# Substitutions in a nanobody designed against Colicin D immunity protein domain-containing protein

The target is Colicin D immunity protein domain-containing protein.

Target sequence: MSIDLINLAKSAAKKEITADDFETKFFEGWRLEGESGVLAKDSKNIADCLYVIFDLAERYTSHPDRESYELDERALRAELEKALKNHGFL

Starting nanobody, numbered sequentially along the chain: EVQLVESGGGLVQPGRSLTLSCAASGFTVNDYFMGWYRQAPGKQRELVAAINPYSTYSADSVKGRFTISRDNAKNSIYLQMNSLRPEDTALYYCAATDLASPGKMYWGQGTQVTVSS

The predicted pose of the binder on its target:
Amino acid sequence: MSIDLINLAKSAAKKEITADDFETKFFEGWRLEGESGVLAKDSKNIADCLYVIFDLAERYTSHPDRESYELDERALRAELEKALKNHGFL
Amino acid sequence: EVQLVESGGGLVQPGRSLTLSCAASGFTVNDYFMGWYRQAPGKQRELVAAINPYSTYSADSVKGRFTISRDNAKNSIYLQMNSLRPEDTALYYCAATDLASPGKMYWGQGTQVTVSS
Repeated sequence: MSIDLINLAKSAAKKEITADDFETKFFEGWRLEGESGVLAKDSKNIADCLYVIFDLAERYTSHPDRESYELDERALRAELEKALKNHGFL
Repeated sequence: EVQLVESGGGLVQPGRSLTLSCAASGFTVNDYFMGWYRQAPGKQRELVAAINPYSTYSADSVKGRFTISRDNAKNSIYLQMNSLRPEDTALYYCAATDLASPGKMYWGQGTQVTVSS
């Protein structure tokens, strides 16, 4: 069950961790859950939410010269909150 | 050497269908997070559909109408777009992320889909 990844995204949306810490921990956790088969067992709702969160984490950058499709920290947190609400986790 | 080449876009009338293709080289599509994104004029780029080794995803705005699929033999992914609407008009991009080393996205150049009477 990938609820730990959902909880990590909640912490980032609530400003309890930095966007950089979120990115690092999310990709590490995502990789570990993929390797252990946990991602393959997620419910549809969790899996859908994690697809959105994965996309947001991929498009986040701390660099100031970001491309138009990339997200800064403020945008990342707003999109995380939206994704979590849309899937019933906030 | 990662390359993604989209094709299949065009001008279609509302209610019609299109199939987009993305041919990948430099990696095996089954090992990657693969997605279709779209960007309408003046809008942010958004994830439309995605596929990984475990499952598929479609955004709520296209759920039931768009379906992503993968053909490992052709090293390609596809987006079947049914019941097209004017609001689906956008530049559609194929994108890929190595699941073993996430943090870098690879993008194609995009293929235009225009839905208009």

All structures and binding outcomes here are computational predictions, and none has been tested by experiment.

## CDR2 and CDR3 against the target's helices

Round 1 introduces Y54L into CDR2 of the starting design, and predicted affinity holds. The binder's tyrosine donates a hydrogen bond to the backbone of target G34 and lies against target G34, L39 and A40. Leucine keeps only the contact with L39, and binder L99 also parts from target W30. That these losses cost so little suggests that the aromatic ring and its hydroxyl give little net benefit here. The starting design remains the current lead.

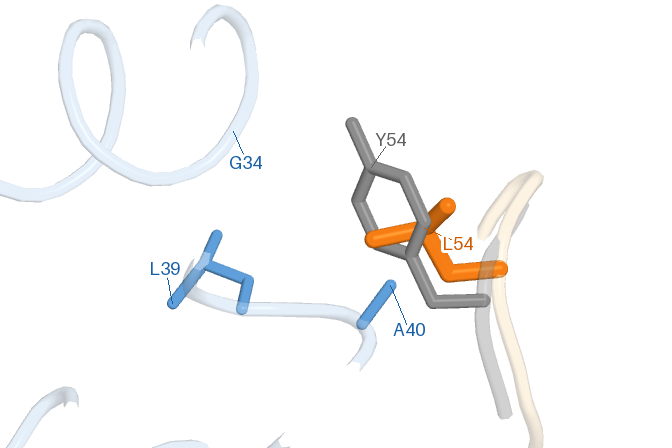
Y54L beside target G34, L39 and A40, with the old side chain in gray, the new one in orange and target residues in blue. Throughout, dashed lines are the polar contacts of just the one model drawn; the description keeps to bonds found in a majority of the models.

Round 2 tests A50I in CDR2. All told, this variant is predicted to bind more weakly than the current lead. Both side chains touch target Y51, but with isoleucine the backbone of binder S55 loses its hydrogen bond to that tyrosine. Binder Y54 also leaves target L39, and binder L99 leaves target W30. The branched side chain may nudge the nanobody out of register, and alanine stays.

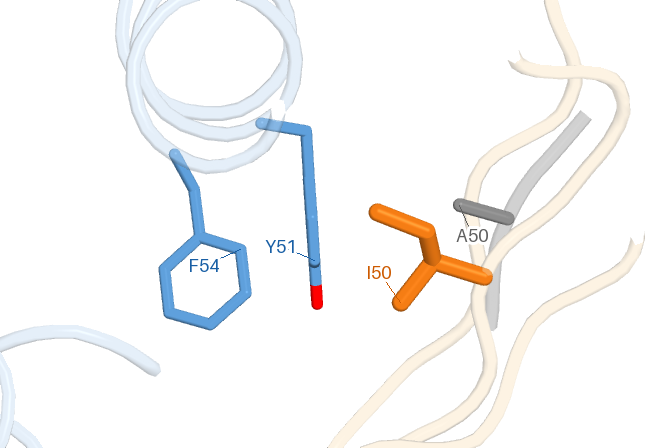
A50I with target Y51 and F54.

When L99M is modeled in CDR3 in round 3, the stability of the complex is essentially unaffected. Leucine touches two target aromatics, W30 and F54, whereas methionine reaches only W30. A flexible hydrophobic side chain of similar size appears to be an adequate substitute, but it brings no advantage and is not adopted.

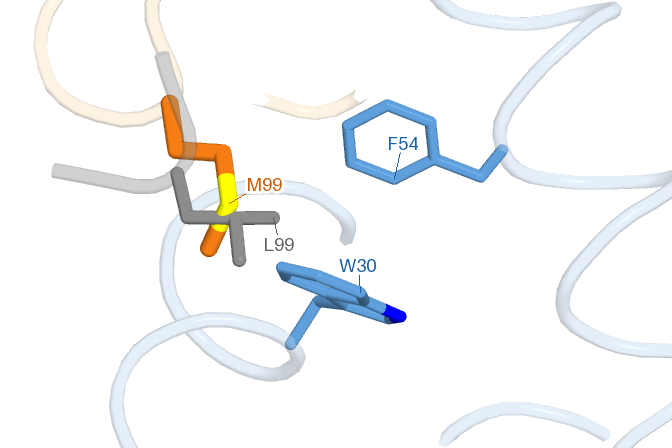
L99M with target W30 and F54.

Round 4 examines S55G in CDR2, and the predicted verdict is an improved binder. Serine hydrogen-bonds to target Y51 through both its side chain and its backbone, and glycine keeps only the backbone bond. Elsewhere, binder K63 no longer sits close to the like-charged target K44. The gain may come from that relief, or from glycine's small size and backbone freedom letting the loop settle around target Y51. S55G is carried forward in the new lead.

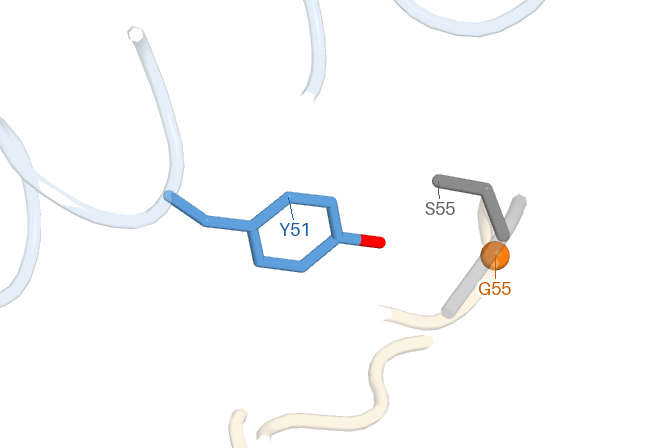
S55G beside target Y51.

Round 5 makes G55D at the same position, and predicted affinity goes down sharply. The binder's new aspartate retains the backbone bond to target Y51, but the neighboring binder T56 loses its own backbone bond to that residue, and binder Y54 separates from target L39. A carboxylate is costly to shield from water and probably fits poorly so close to the aromatic ring. Glycine is retained.

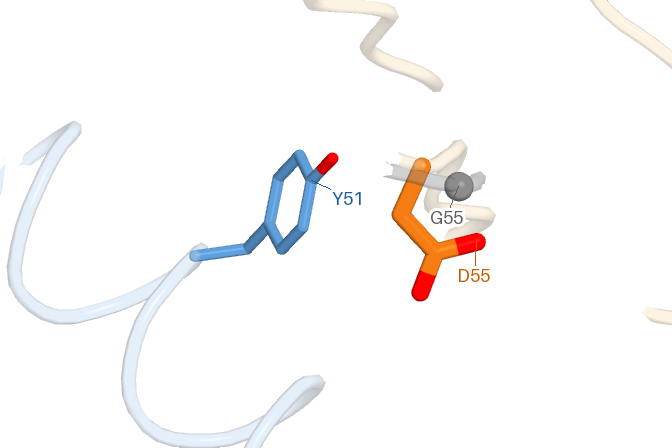
G55D beside target Y51.

In round 6, the CDR3 substitution P102T lowers the computed affinity. Proline rests against target F27, while threonine finds no lasting partner on the target. Proline rings often stack well on aromatic faces and also restrict the backbone, so the substitution may sacrifice both packing and loop shape. The current lead is unchanged.

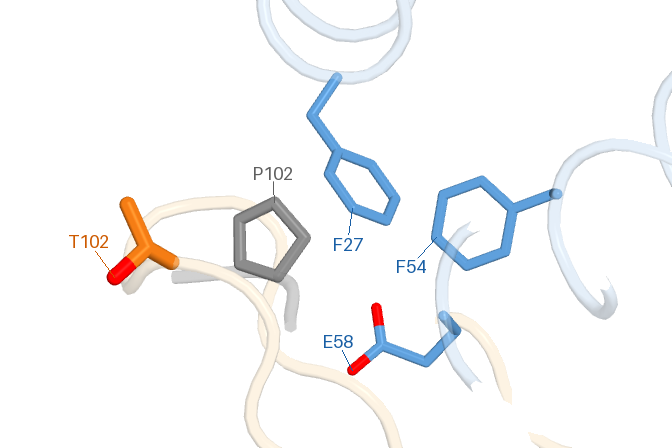
P102T with target F27, F54 and E58.

## The target surface around D48, Y51 and V52

Round 7 places Y57H in CDR2, and overall the variant is expected to bind more weakly. The binder's tyrosine spreads across target D48, Y51 and V52. Histidine still touches D48 and Y51 and adds a hydrogen bond to D48, but it no longer reaches V52. The new polar bond apparently fails to repay the hydrophobic coverage lost with the smaller ring, and tyrosine stays.

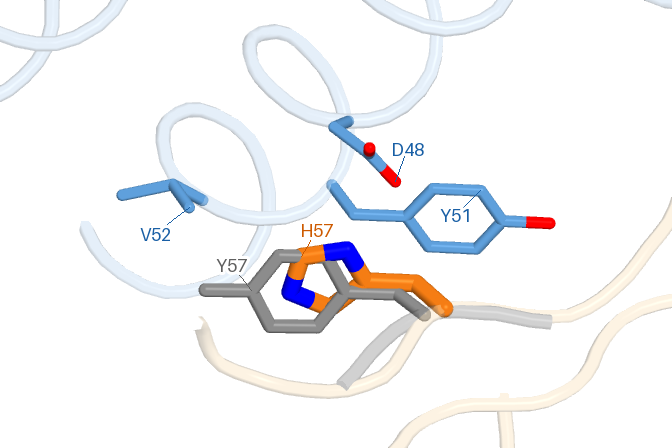
Y57H with target D48, Y51 and V52.

When Y57E is modeled in round 8, the complex is strongly destabilized. The prediction no longer settles on a reliable binding arrangement, so no contacts can be assigned to the glutamate. Losing the ring that covers target D48, Y51 and V52 is a plausible cause, perhaps compounded by bringing a negative charge near D48. The substitution is discarded.

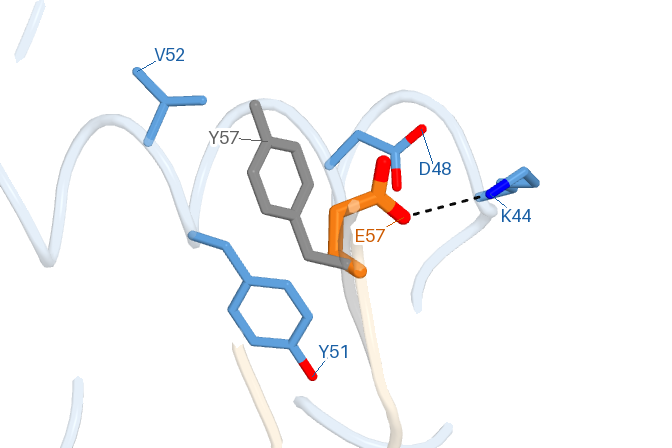
Y57E with target K44, D48, Y51 and V52.

For Y57V, in round 9, the computed verdict is a severely impaired binder. Again the nanobody cannot be placed on the target with confidence. Valine is uncharged, so repulsion cannot account for every loss at this position. Taken together, the variants suggest a need for a broad, flat side chain, which histidine partly supplies and a short aliphatic group does not. The current lead keeps Y57.

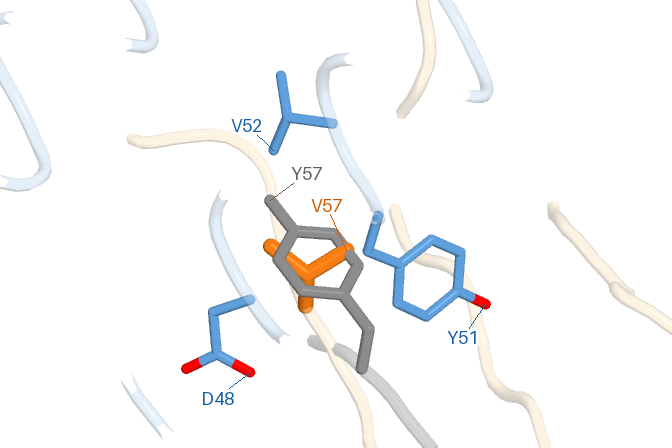
Y57V with target D48, Y51 and V52.

## CDR3 near target E58 and CDR2 near target Y51

Round 10 introduces M105R in CDR3, and predicted affinity falls. Methionine lies against target E58. Arginine keeps that contact, bonds to E58 through the backbone and forms salt bridges with target D55 and E58, but it also approaches the positive target R59.

Elsewhere, binder K63 moves back toward target K44, binder T56 loses a backbone bond to that lysine, and binder R45 leaves target Y69. Salt bridges must repay the cost of stripping water from their charges, and here repulsion and lost contacts seem to outweigh them. Methionine is retained.

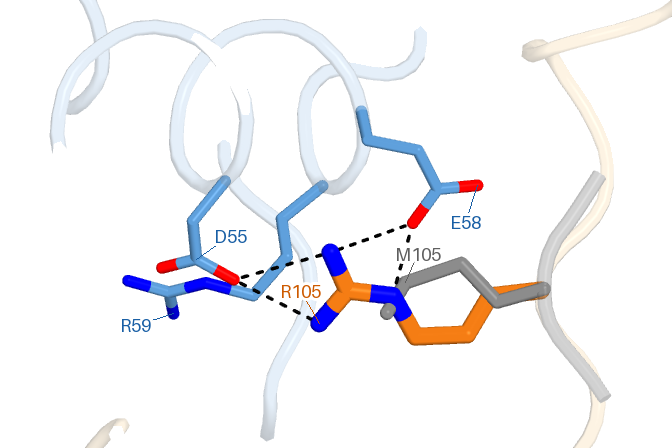
M105R with target D55, E58 and R59.

As a result of A50V in CDR2, modeled affinity decreases steeply in round 11. Valine touches target Y51 as alanine does, but the backbone bond from binder T56 to Y51 disappears. Valine and isoleucine both branch close to the backbone, and their results suggest that this site has little room for such a shape. The modest change in contacts does not explain the size of the drop. Alanine stays.

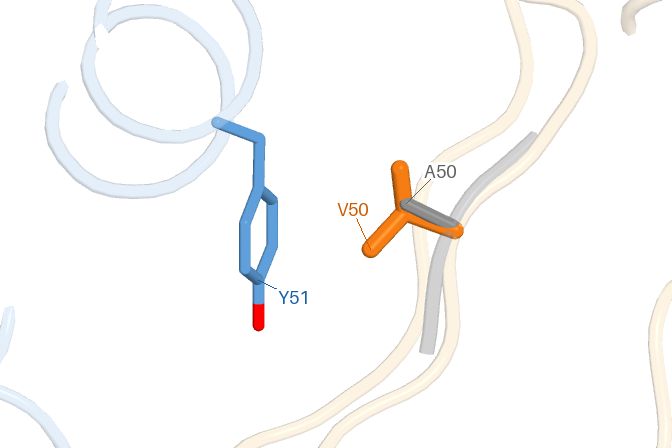
A50V beside target Y51.

Round 12 tests Y54D in CDR2. All told, the variant is predicted to bind the target more strongly. In the current lead the tyrosine touches target G34 and L39, whereas aspartate touches only target A40. Binder A50 also loses its contact with target Y51, and binder T56 its backbone bond to the same residue.

These contacts do not explain the gain. Since leucine is about as good as tyrosine here, one possibility is that the position needs no bulk and prefers a small, well-hydrated group. Y54D joins S55G in the lead.

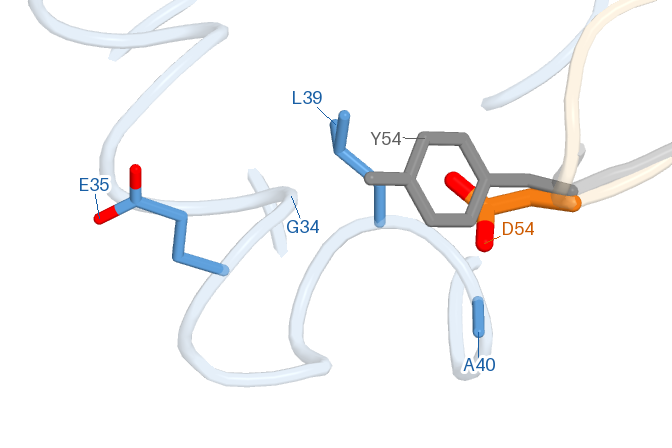
Y54D with target G34, E35, L39 and A40.

When N52T is modeled in CDR2 in round 13, the complex is stabilized. Threonine, like asparagine, both contacts target Y51 and hydrogen-bonds to it. The differences appear elsewhere, as binder D54 gains a contact with target L39 and binder L99 one with target W30. The less flexible threonine may preserve the polar bond while seating both loops more closely. N52T is carried forward with Y54D and S55G.

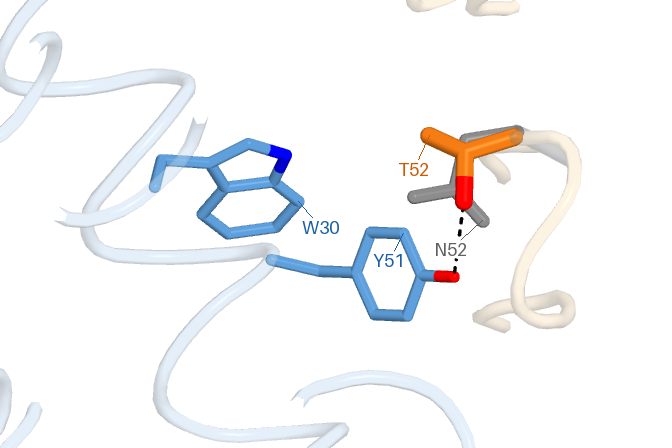
N52T with target W30 and Y51.

## Loop packing and backbone hydrogen bonds

Round 14 examines P102Y in CDR3, and the predicted verdict is an impaired binder. Proline touches only target F27. Tyrosine keeps that contact, extends to target R31 and F54, and hydrogen-bonds to the R31 backbone, so the contacts alone do not account for the decline. Because threonine also fares worse, the likelier explanation is that proline's constrained backbone helps shape the loop. Proline remains in the lead.

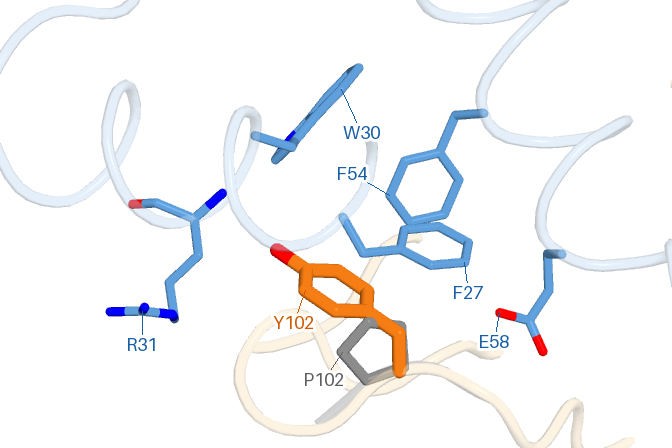
P102Y with target F27, W30, R31, F54 and E58.

Predicted affinity goes down for M105P, the CDR3 substitution of round 15. Methionine in the current lead lies along target E58 and R59, while proline reaches only E58. Binder G103 and K104 both lose their backbone hydrogen bonds to that glutamate. The rigidity that seems useful at binder position 102 probably bends this stretch of backbone away from its partner, and the substitution is not kept.

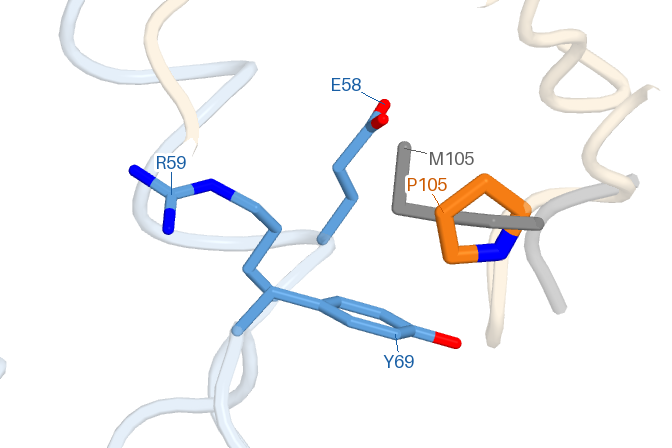
M105P with target E58, R59 and Y69.

Round 16 makes G55I in CDR2, and as a result computed affinity decreases greatly. Isoleucine presses against target Y51 but gives up the backbone hydrogen bond that glycine makes to it. Binder D54 leaves target L39 and A40, and binder Y57 loses target Y51. A new backbone bond between binder R45 and target R59, and a contact between binder P102 and target F54, do not compensate. Such scattered changes suggest that bulk here shifts the whole nanobody. Glycine stays.

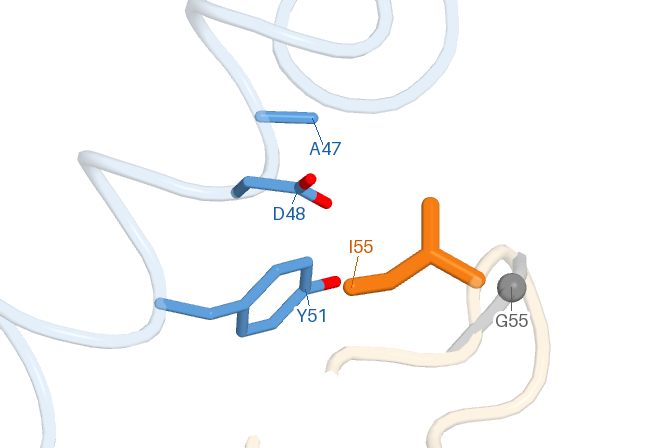
G55I with target A47, D48 and Y51, with the previous binder superimposed on the new pose.

Round 17 tests T52V in CDR2, and on balance the variant is expected to bind more weakly. Valine has nearly the shape of threonine, with a methyl in place of the hydroxyl. It still touches target Y51 but cannot make the side-chain hydrogen bond. Binder G55 also loses its backbone bond to Y51, and binder D54 parts from target L39. This close comparison points to the hydroxyl as an organizer of the loop, and threonine is retained.

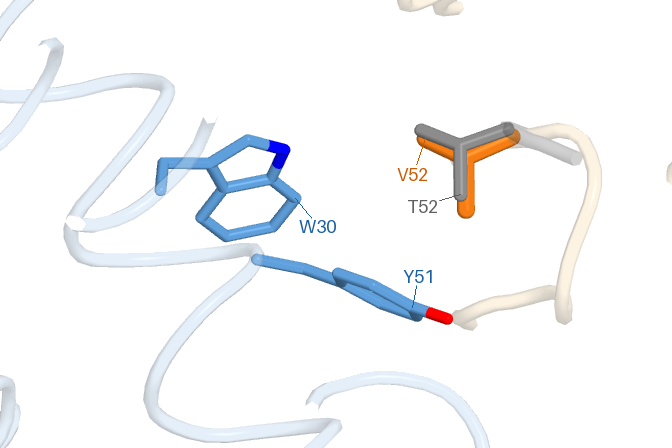
T52V with target W30 and Y51.

## The interface as a whole

The best design of the series is the lead from round 13, which carries N52T, Y54D and S55G. Its predicted binding ranks far above that of the starting design, and its interface is modeled with confidence.

Final sequence: EVQLVESGGGLVQPGRSLTLSCAASGFTVNDYFMGWYRQAPGKQRELVAAITPDGTYSADSVKGRFTISRDNAKNSIYLQMNSLRPEDTALYYCAATDLASPGKMYWGQGTQVTVSS

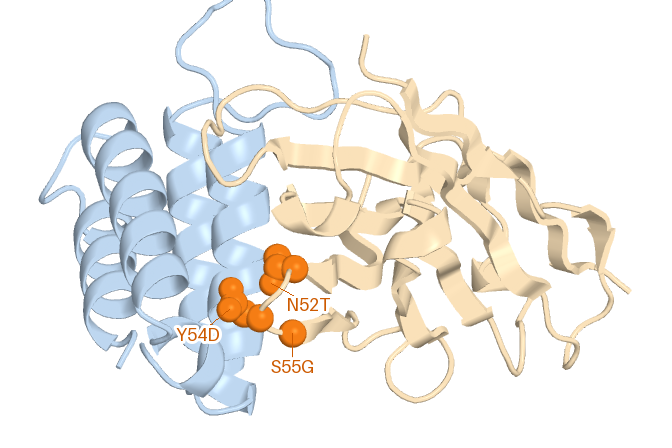
The whole final complex, with the target in pale blue, the binder in pale orange and side chains that differ from the start as orange spheres.

The predictions favor a compact CDR2 fitted around target Y51. In the binder, that means alanine at position 50, a hydrogen-bonding threonine at 52, aspartate at 54 and glycine at 55, with a tyrosine at 57 broad enough to cover target D48, Y51 and V52. In CDR3 they favor leucine or methionine at 99 against target W30, proline at 102 against target F27, and methionine at 105, with the backbone of binder G103 and K104 free to bond to target E58.

Other binder contacts are never varied, so their importance is untested. F33 meets target Y51 and F54, T97 meets target F54 and E58, Y37 and L47 meet target D55, R45 and W107 meet target Y69, and K63 pairs with target D48.

The predictions argue against branched side chains at binder position 50, bulk or negative charge at 55, removing the hydroxyl at 52 or the aromatic ring at 57, replacing proline at 102, and placing arginine or proline at 105. Against this target, they favor preserving loop shape and fit over simply adding contacts.